Scientist: The target is an ERCC4 domain-containing protein from Archangiaceae: MPSASHFEFDDSQWPLLIIRIPRTPTADEMEEYLARRLEYMKRHEHHVILYDTRELRLASNAMNQRQVEWLRKHDELILETLLGAVVIITSPLNRLTASAIMHFKKPTTPYSIASSMPDAVRWAADCLQQAGYFTEAHRIRQHFASSASGQSGA

The starting minibinder is: NDPRKILKEFIKALKKAKKKASGEEKRIIQTAIDILEDYLNDDDDGSEEELAEIVYNLRFLLLLLQN

Computed backbone of the complex, before any changes:
Amino acid sequence: MPSASHFEFDDSQWPLLIIRIPRTPTADEMEEYLARRLEYMKRHEHHVILYDTRELRLASNAMNQRQVEWLRKHDELILETLLGAVVIITSPLNRLTASAIMHFKKPTTPYSIASSMPDAVRWAADCLQQAGYFTEAHRIRQHFASSASGQSGA
Amino acid sequence: NDPRKILKEFIKALKKAKKKASGEEKRIIQTAIDILEDYLNDDDDGSEEELAEIVYNLRFLLLLLQN
Repeated sequence: MPSASHFEFDDSQWPLLIIRIPRTPTADEMEEYLARRLEYMKRHEHHVILYDTRELRLASNAMNQRQVEWLRKHDELILETLLGAVVIITSPLNRLTASAIMHFKKPTTPYSIASSMPDAVRWAADCLQQAGYFTEAHRIRQHFASSASGQSGA
Repeated sequence: NDPRKILKEFIKALKKAKKKASGEEKRIIQTAIDILEDYLNDDDDGSEEELAEIVYNLRFLLLLLQN
């Protein structure tokens, strides 16, 4: 019984966690997303998040405020578990603006802005490799290379 | 919060980034500033809703980057 729009979590390539942002997140969907993020963080395992925002069209101020509250509340657990985050942003204006603002803000957790899924995956695998997760980085690169080509094994 | 105030804060941050940037980066950042200032200077009612959408979407993306 999936909704017409909701956050989707794909942990099949853990410690890479892919989260797809729905077109118009609702308050209930935001709460479910935040609860599921907390569940992943409570595994106390290092991981990298890839946010797929390609479908995002309309966020709200209320959900932004909720996210600010949540990040502040869980900042220690995030720092202990999250190796980095990459966000796919396809709009050139949004990429440029976000890149400039983040350069000034300089968050402590590694981040990247990618224009495509292949670029985002490459950054995520590199992030895992730099943290010493060589086998996992290799597996992730191989997995997504097969999917992108569409010719491996099919 | 007031989306115009937030947009002004984004533009202020871009102007600070521009001061620290080099040649090509300065031009790219200035293009972003020009586009956002055009939204800020448009007083049309329809443009106010569009401004809010741009601002809230961009803030959402920034919050994901901050984790």

Colleague: All structures and outcomes here are computed predictions, not measurements.

Scientist: What does L14Q+L62R do to the binder?

Colleague: It is predicted to diminish binding greatly. In the binder's first helix, Q14 keeps the target's A100 but loses T97. In its third helix, R62 gives up the target's A98 and brings a positive charge near the target's K105. Polar side chains on a largely nonpolar surface and charge repulsion could both contribute. The start remains the working design.

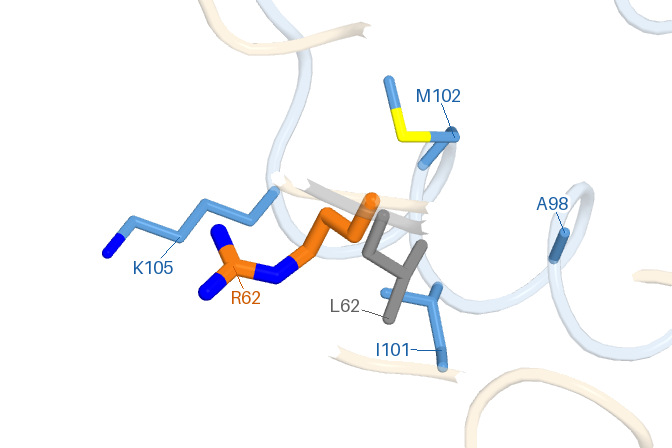
L62R beside the target's A98, I101, M102 and K105, with the old side chain gray, the new one orange and target residues blue. Here and below, any dashes link polar atoms that lie close in one sampled model; only those that persist from model to model count as bonds in the text.

Scientist: What about I29F, in the second helix?

Colleague: Predicted binding is about the same. I29 has no steady target contact, while the larger phenylalanine reaches the target's L96 and A100. The added packing brings no evident benefit, and it is not kept.

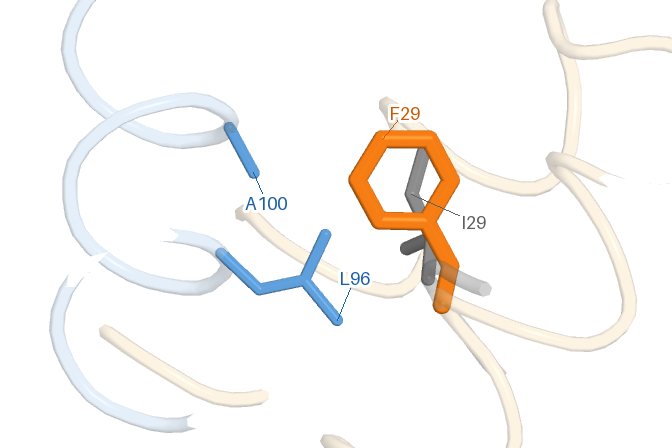
I29F with the target's L96 and A100.

Scientist: And A32V+L62I?

Colleague: That also leaves predicted binding essentially unchanged. In the second helix, V32 rests against the target's L93 and L96, which alanine only grazes. I62 holds the target's A98 and I101 but loses M102. The changes may offset each other or both matter little; neither is adopted.

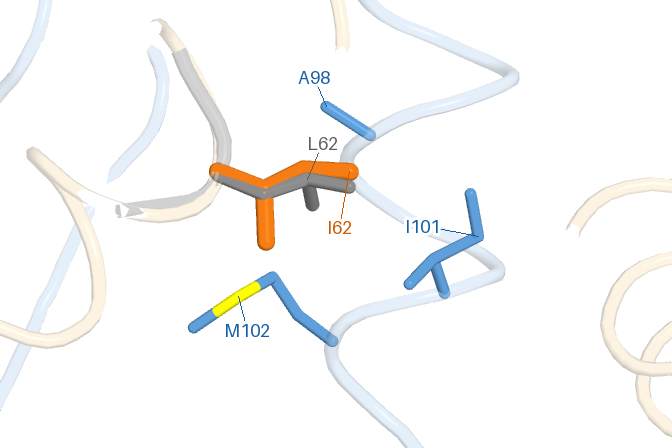
L62I with the target's A98, I101 and M102.

Scientist: How does E53R+L58A fare?

Colleague: It is predicted to diminish binding sharply, and is dropped. Both sit in the third helix. R53 reverses a charge but still lies against the target's L58. The binder's own L58 covers the target's N94 and T97, whereas alanine scarcely reaches N94. Lost packing is a plausible cause, though the charge reversal may contribute.

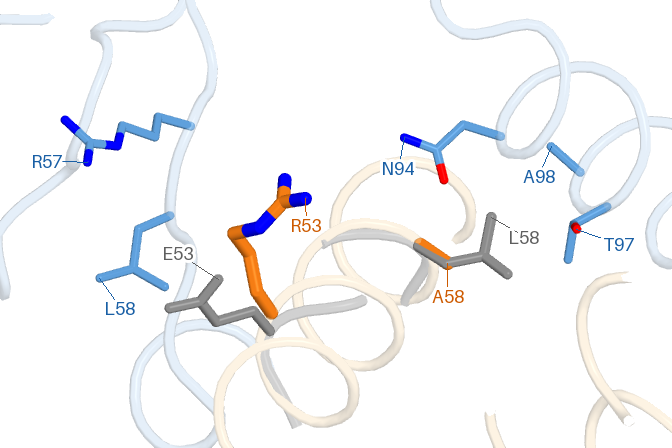
E53R+L58A with the target's R57, L58, N94, T97 and A98.

Scientist: What happens with E24R+Y56N?

Colleague: This variant is predicted to boost binding and becomes the working design. Position 24, in the second helix, makes no steady target contact either way. In the third helix, N56 preserves tyrosine's contacts with the target's S60 and N61, and its backbone hydrogen bond to N64. The binder's R59 gains a hydrogen bond to the target's N61. A small polar residue may suit this polar patch, but neither substitution can be credited alone.

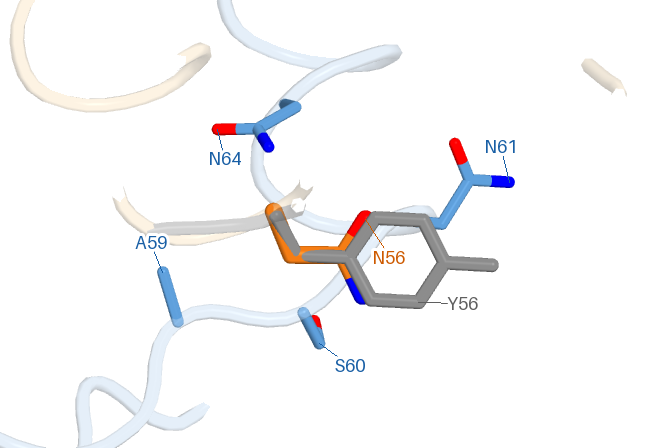
Y56N with the target's A59, S60, N61 and N64.

Scientist: What does L58Y+N67I do on that background?

Colleague: The pair is predicted to diminish binding, so it is discarded. Y58 adds a hydrogen bond to the target's N94. At the binder's tail, I67 settles against the target's R37, L71, I78 and L82, which asparagine only brushes. However, the binder's F10, L14 and L36 lose the target's T97, L96 and L93, respectively. The local gains may come at the cost of seating the other helices less well.

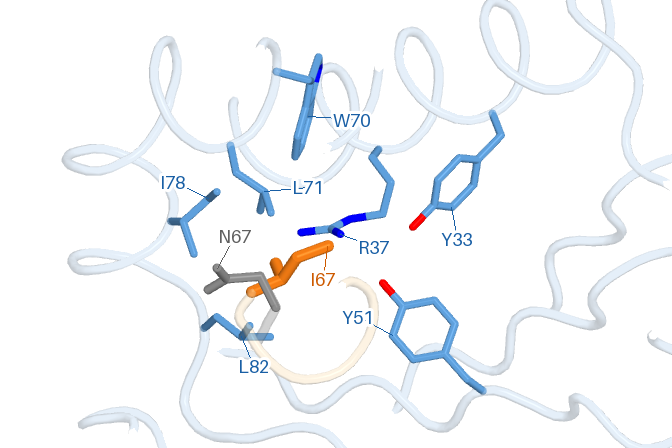
N67I with the target's Y33, R37, Y51, W70, L71, I78 and L82.

Scientist: And F10M alone?

Colleague: It too is predicted to diminish binding. In the first helix, F10 spans the target's T97 and I101, while methionine keeps only I101. The binder's A13 also loses I101, and its L14 and I29 lose the target's L96. The ring seems to help seat this face in the working design, and it stays.

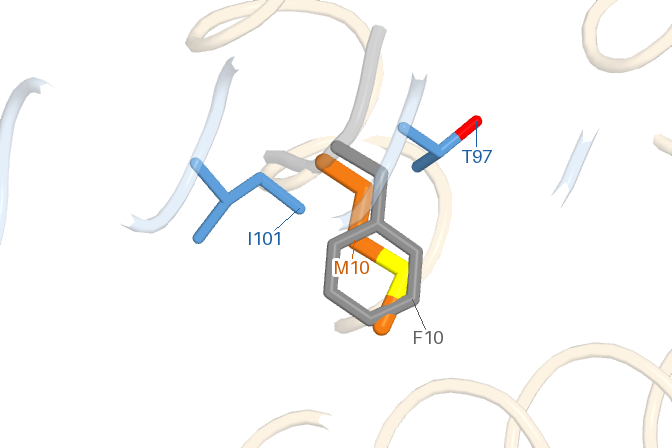
F10M with the target's T97 and I101.

Scientist: What about I28E?

Colleague: A boost in binding is predicted, and E28 joins the working design. This second-helix position hardly touches the target's L96 before or after, and the binder's I29 loses its packing there, so contacts do not explain the gain. Glutamate may simply suit a position at the edge of the interface.

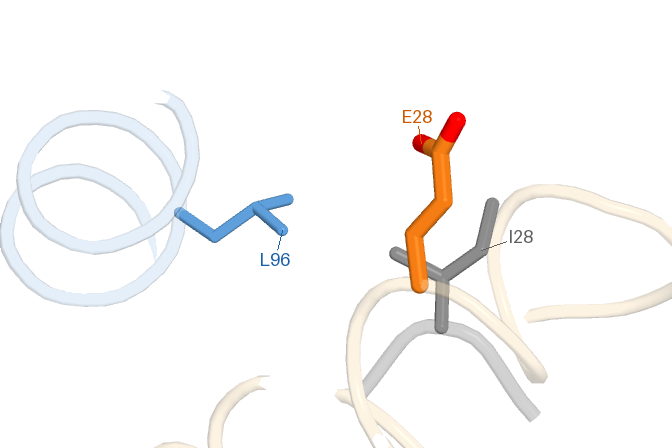
I28E with the target's L96.

Scientist: Does Q66I change anything?

Colleague: Predicted binding holds about level. At the end of the third helix, either side chain lies against the target's M102, so a hydrophobic one seems unnecessary. The binder's N67 gains a hydrogen bond to the target's R37 without evident benefit. Q66 stays.

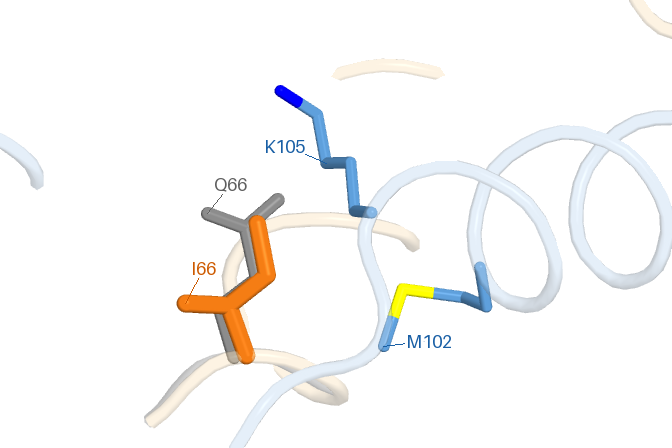
Q66I with the target's M102 and K105.

Scientist: How about A13R+L58Y?

Colleague: That is predicted to diminish binding substantially, and is not kept. In the first helix, A13 fits against the target's A100 and I101, while the long, charged arginine finds no steady contact. Y58 again hydrogen-bonds to the target's N94, but the binder's L61 loses N94 and its L14 loses T97. Both tyrosine variants shed neighboring contacts, which hints at crowding, although neither isolates that substitution.

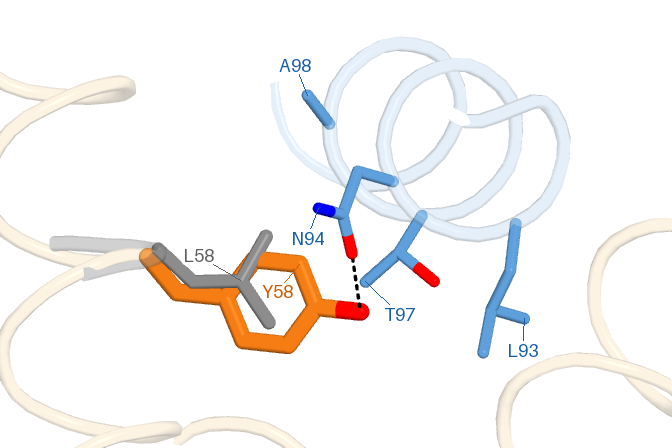
L58Y with the target's L93, N94, T97 and A98.

Scientist: What comes of L14V+L65Y?

Colleague: Binding is predicted to diminish, so both leucines stay. The shorter V14 loses the target's L96. In the third helix, L65 nestles among the target's V87, M102, Y111 and I113, mostly strand residues. Tyrosine loses I113, reaches P107 and hydrogen-bonds to the backbone of S112. Meanwhile, the binder's L64 loses the target's I21 and its Q66 loses M102, suggesting that the ring displaces its neighbors.

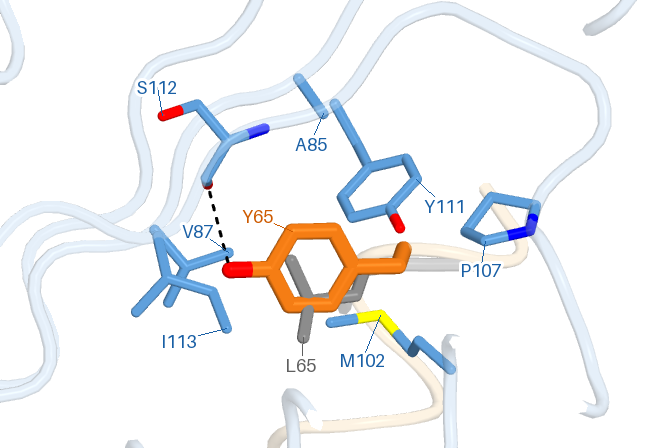
L65Y with the target's A85, V87, M102, P107, Y111, S112 and I113.

Scientist: And L63H+L65W?

Colleague: This pair is likewise predicted to diminish binding and is set aside. H63, in the third helix, keeps leucine's contacts with the target's N64, Q67 and V68. W65 packs more widely and hydrogen-bonds to the backbone of the target's A85 and S112. Yet the binder's L64 and Q66 lose the same contacts as with tyrosine. That points to excess bulk at 65, without clearing the histidine.

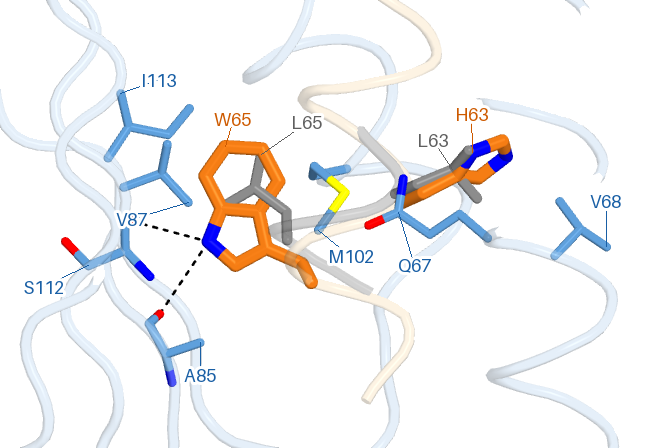
L63H+L65W with the target's Q67, V68, A85, V87, M102, S112 and I113.

Scientist: What does F60Q+L64Q do?

Colleague: It is predicted to diminish binding severely. These third-helix residues normally meet a hydrophobic patch: F60 against the target's I21, M30, L56 and A59, and L64 against I21, Y51 and V87. With glutamines, the binder cannot be placed reliably, so the new contacts are unknown. Polar amides probably suit that patch poorly, and the working design stands.

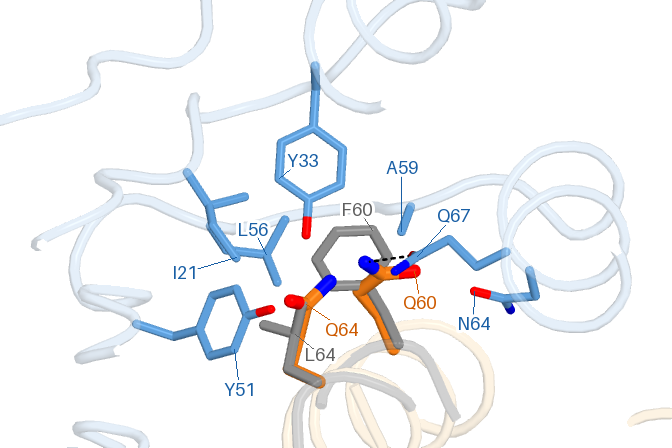
F60Q+L64Q with the target's I21, Y33, Y51, L56, A59, N64 and Q67.

Scientist: What about I29F+L63G?

Colleague: Together they are predicted to boost binding, and both enter the working design. F29 packs against the target's L96, which isoleucine only skims. G63 gives up leucine's packing on the target's N64, Q67 and V68, and merely grazes Q67 and L71. Removing bulk may let the helix settle more comfortably. I29F alone makes little difference in the starting design, which hints at a role for glycine, but the background has changed.

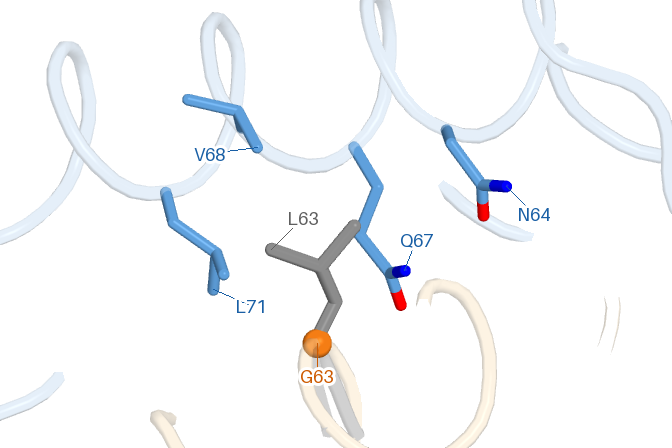
L63G with the target's N64, Q67, V68 and L71.

Scientist: How does F10M+L36M compare?

Colleague: Little change in binding is predicted, and neither is retained. This time M10 keeps both the target's T97 and I101. In the second helix, M36 holds leucine's contact with the target's L93 and adds T97. The earlier cost of F10M evidently depends on context, with either M36 or the intervening substitutions perhaps compensating.

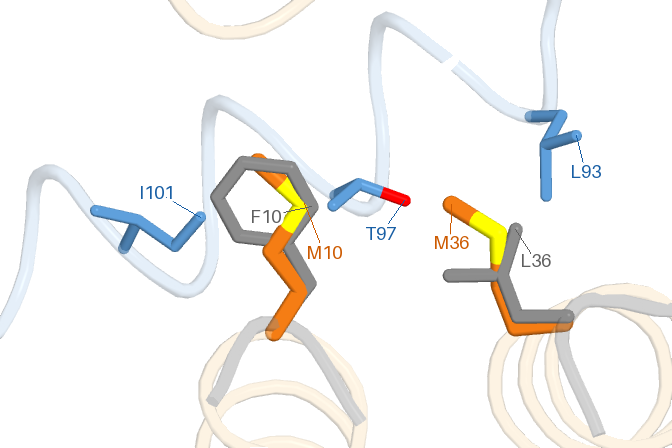
F10M+L36M with the target's L93, T97 and I101.

Scientist: And L36M+L58V?

Colleague: Predicted binding again stays about even, so the working design is unchanged. M36 adds the target's T97, while V58 keeps T97 but loses N94. Alongside M36, at least, a medium-sized aliphatic residue seems sufficient at 58 even without the N94 contact.

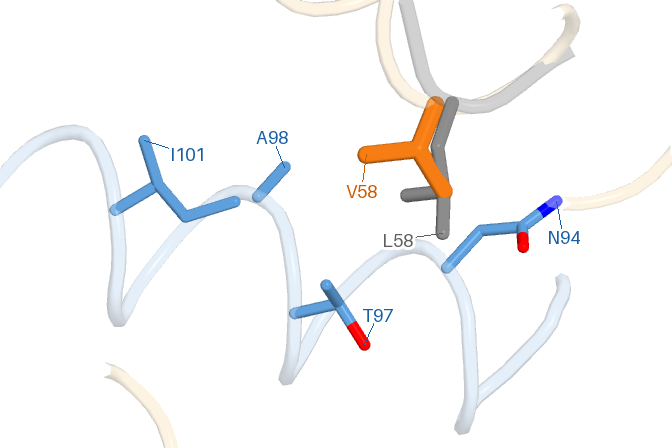
L58V with the target's N94, T97, A98 and I101.

Scientist: What happens with F10L+F60R?

Colleague: It is predicted to diminish binding drastically, and is dropped. F10 normally covers the target's T97 and I101. F60 now packs against the target's F7, I21, M30 and A59, with its backbone hydrogen-bonded to N64 and Q67. The variant has no trustworthy modelled position. A charge in that nonpolar pocket is the likelier problem, since F60Q+L64Q fares similarly, but L10 may contribute.

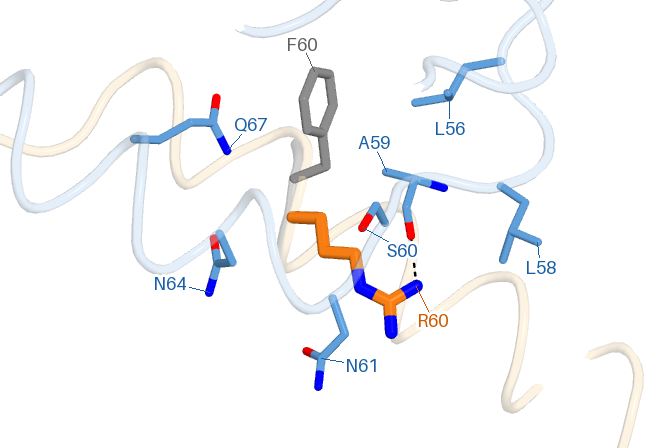
F60R with the target's L56, L58, A59, S60, N61, N64 and Q67.

Scientist: What about S22G?

Colleague: It is predicted to leave binding much as it is. The position lies in the loop between the binder's first two helices, and neither residue makes steady target contact. S22 stays.

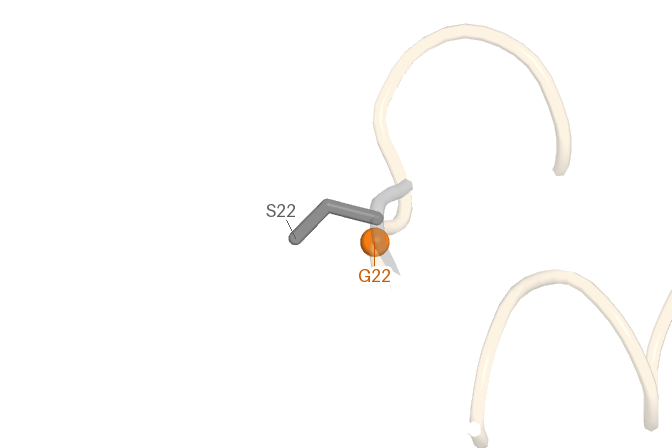
S22G, with no target residue close enough to be drawn.

Scientist: Which design is best overall?

Colleague: The one carrying E24R+I28E+I29F+Y56N+L63G, which is predicted to bind far better than the start and has a confidently modelled interface: NDPRKILKEFIKALKKAKKKASGREKREFQTAIDILEDYLNDDDDGSEEELAEIVNNLRFLLGLLQN

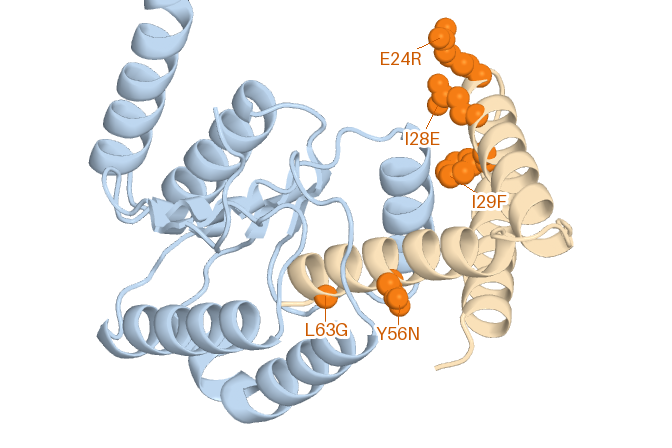
The whole final complex, with the target pale blue, the binder pale orange and side chains that differ from the start as orange spheres.

Scientist: So what does this target want from a binder?

Colleague: The predictions favor a hydrophobic third helix with well-matched side chains. That means phenylalanine at 60 by the target's I21 and M30, and leucines at 61, 64 and 65, reaching the target's I89, Y51, V87 and I113. Medium aliphatic residues suit 58, by the target's T97, and 62, by its A98 and I101. Toward the target's polar N61 and N64, the binder's N56 and R59 supply hydrogen bonds, and its N57 bonds to the neighboring loop's backbone.

The other helices cover the target's helical face from L93 to F104, with the binder's F10, a small A13, L14, F29 and L36. Glutamate is favored at the peripheral position 28, and glycine at 63 in combination with F29.

The predictions disfavor variants that put polar or charged side chains at 13, 14, 60, 62 or 64, alanine or tyrosine at 58, or large rings at 65, though these lessons come from paired substitutions. They also argue against adding contacts that cost neighboring residues their fit.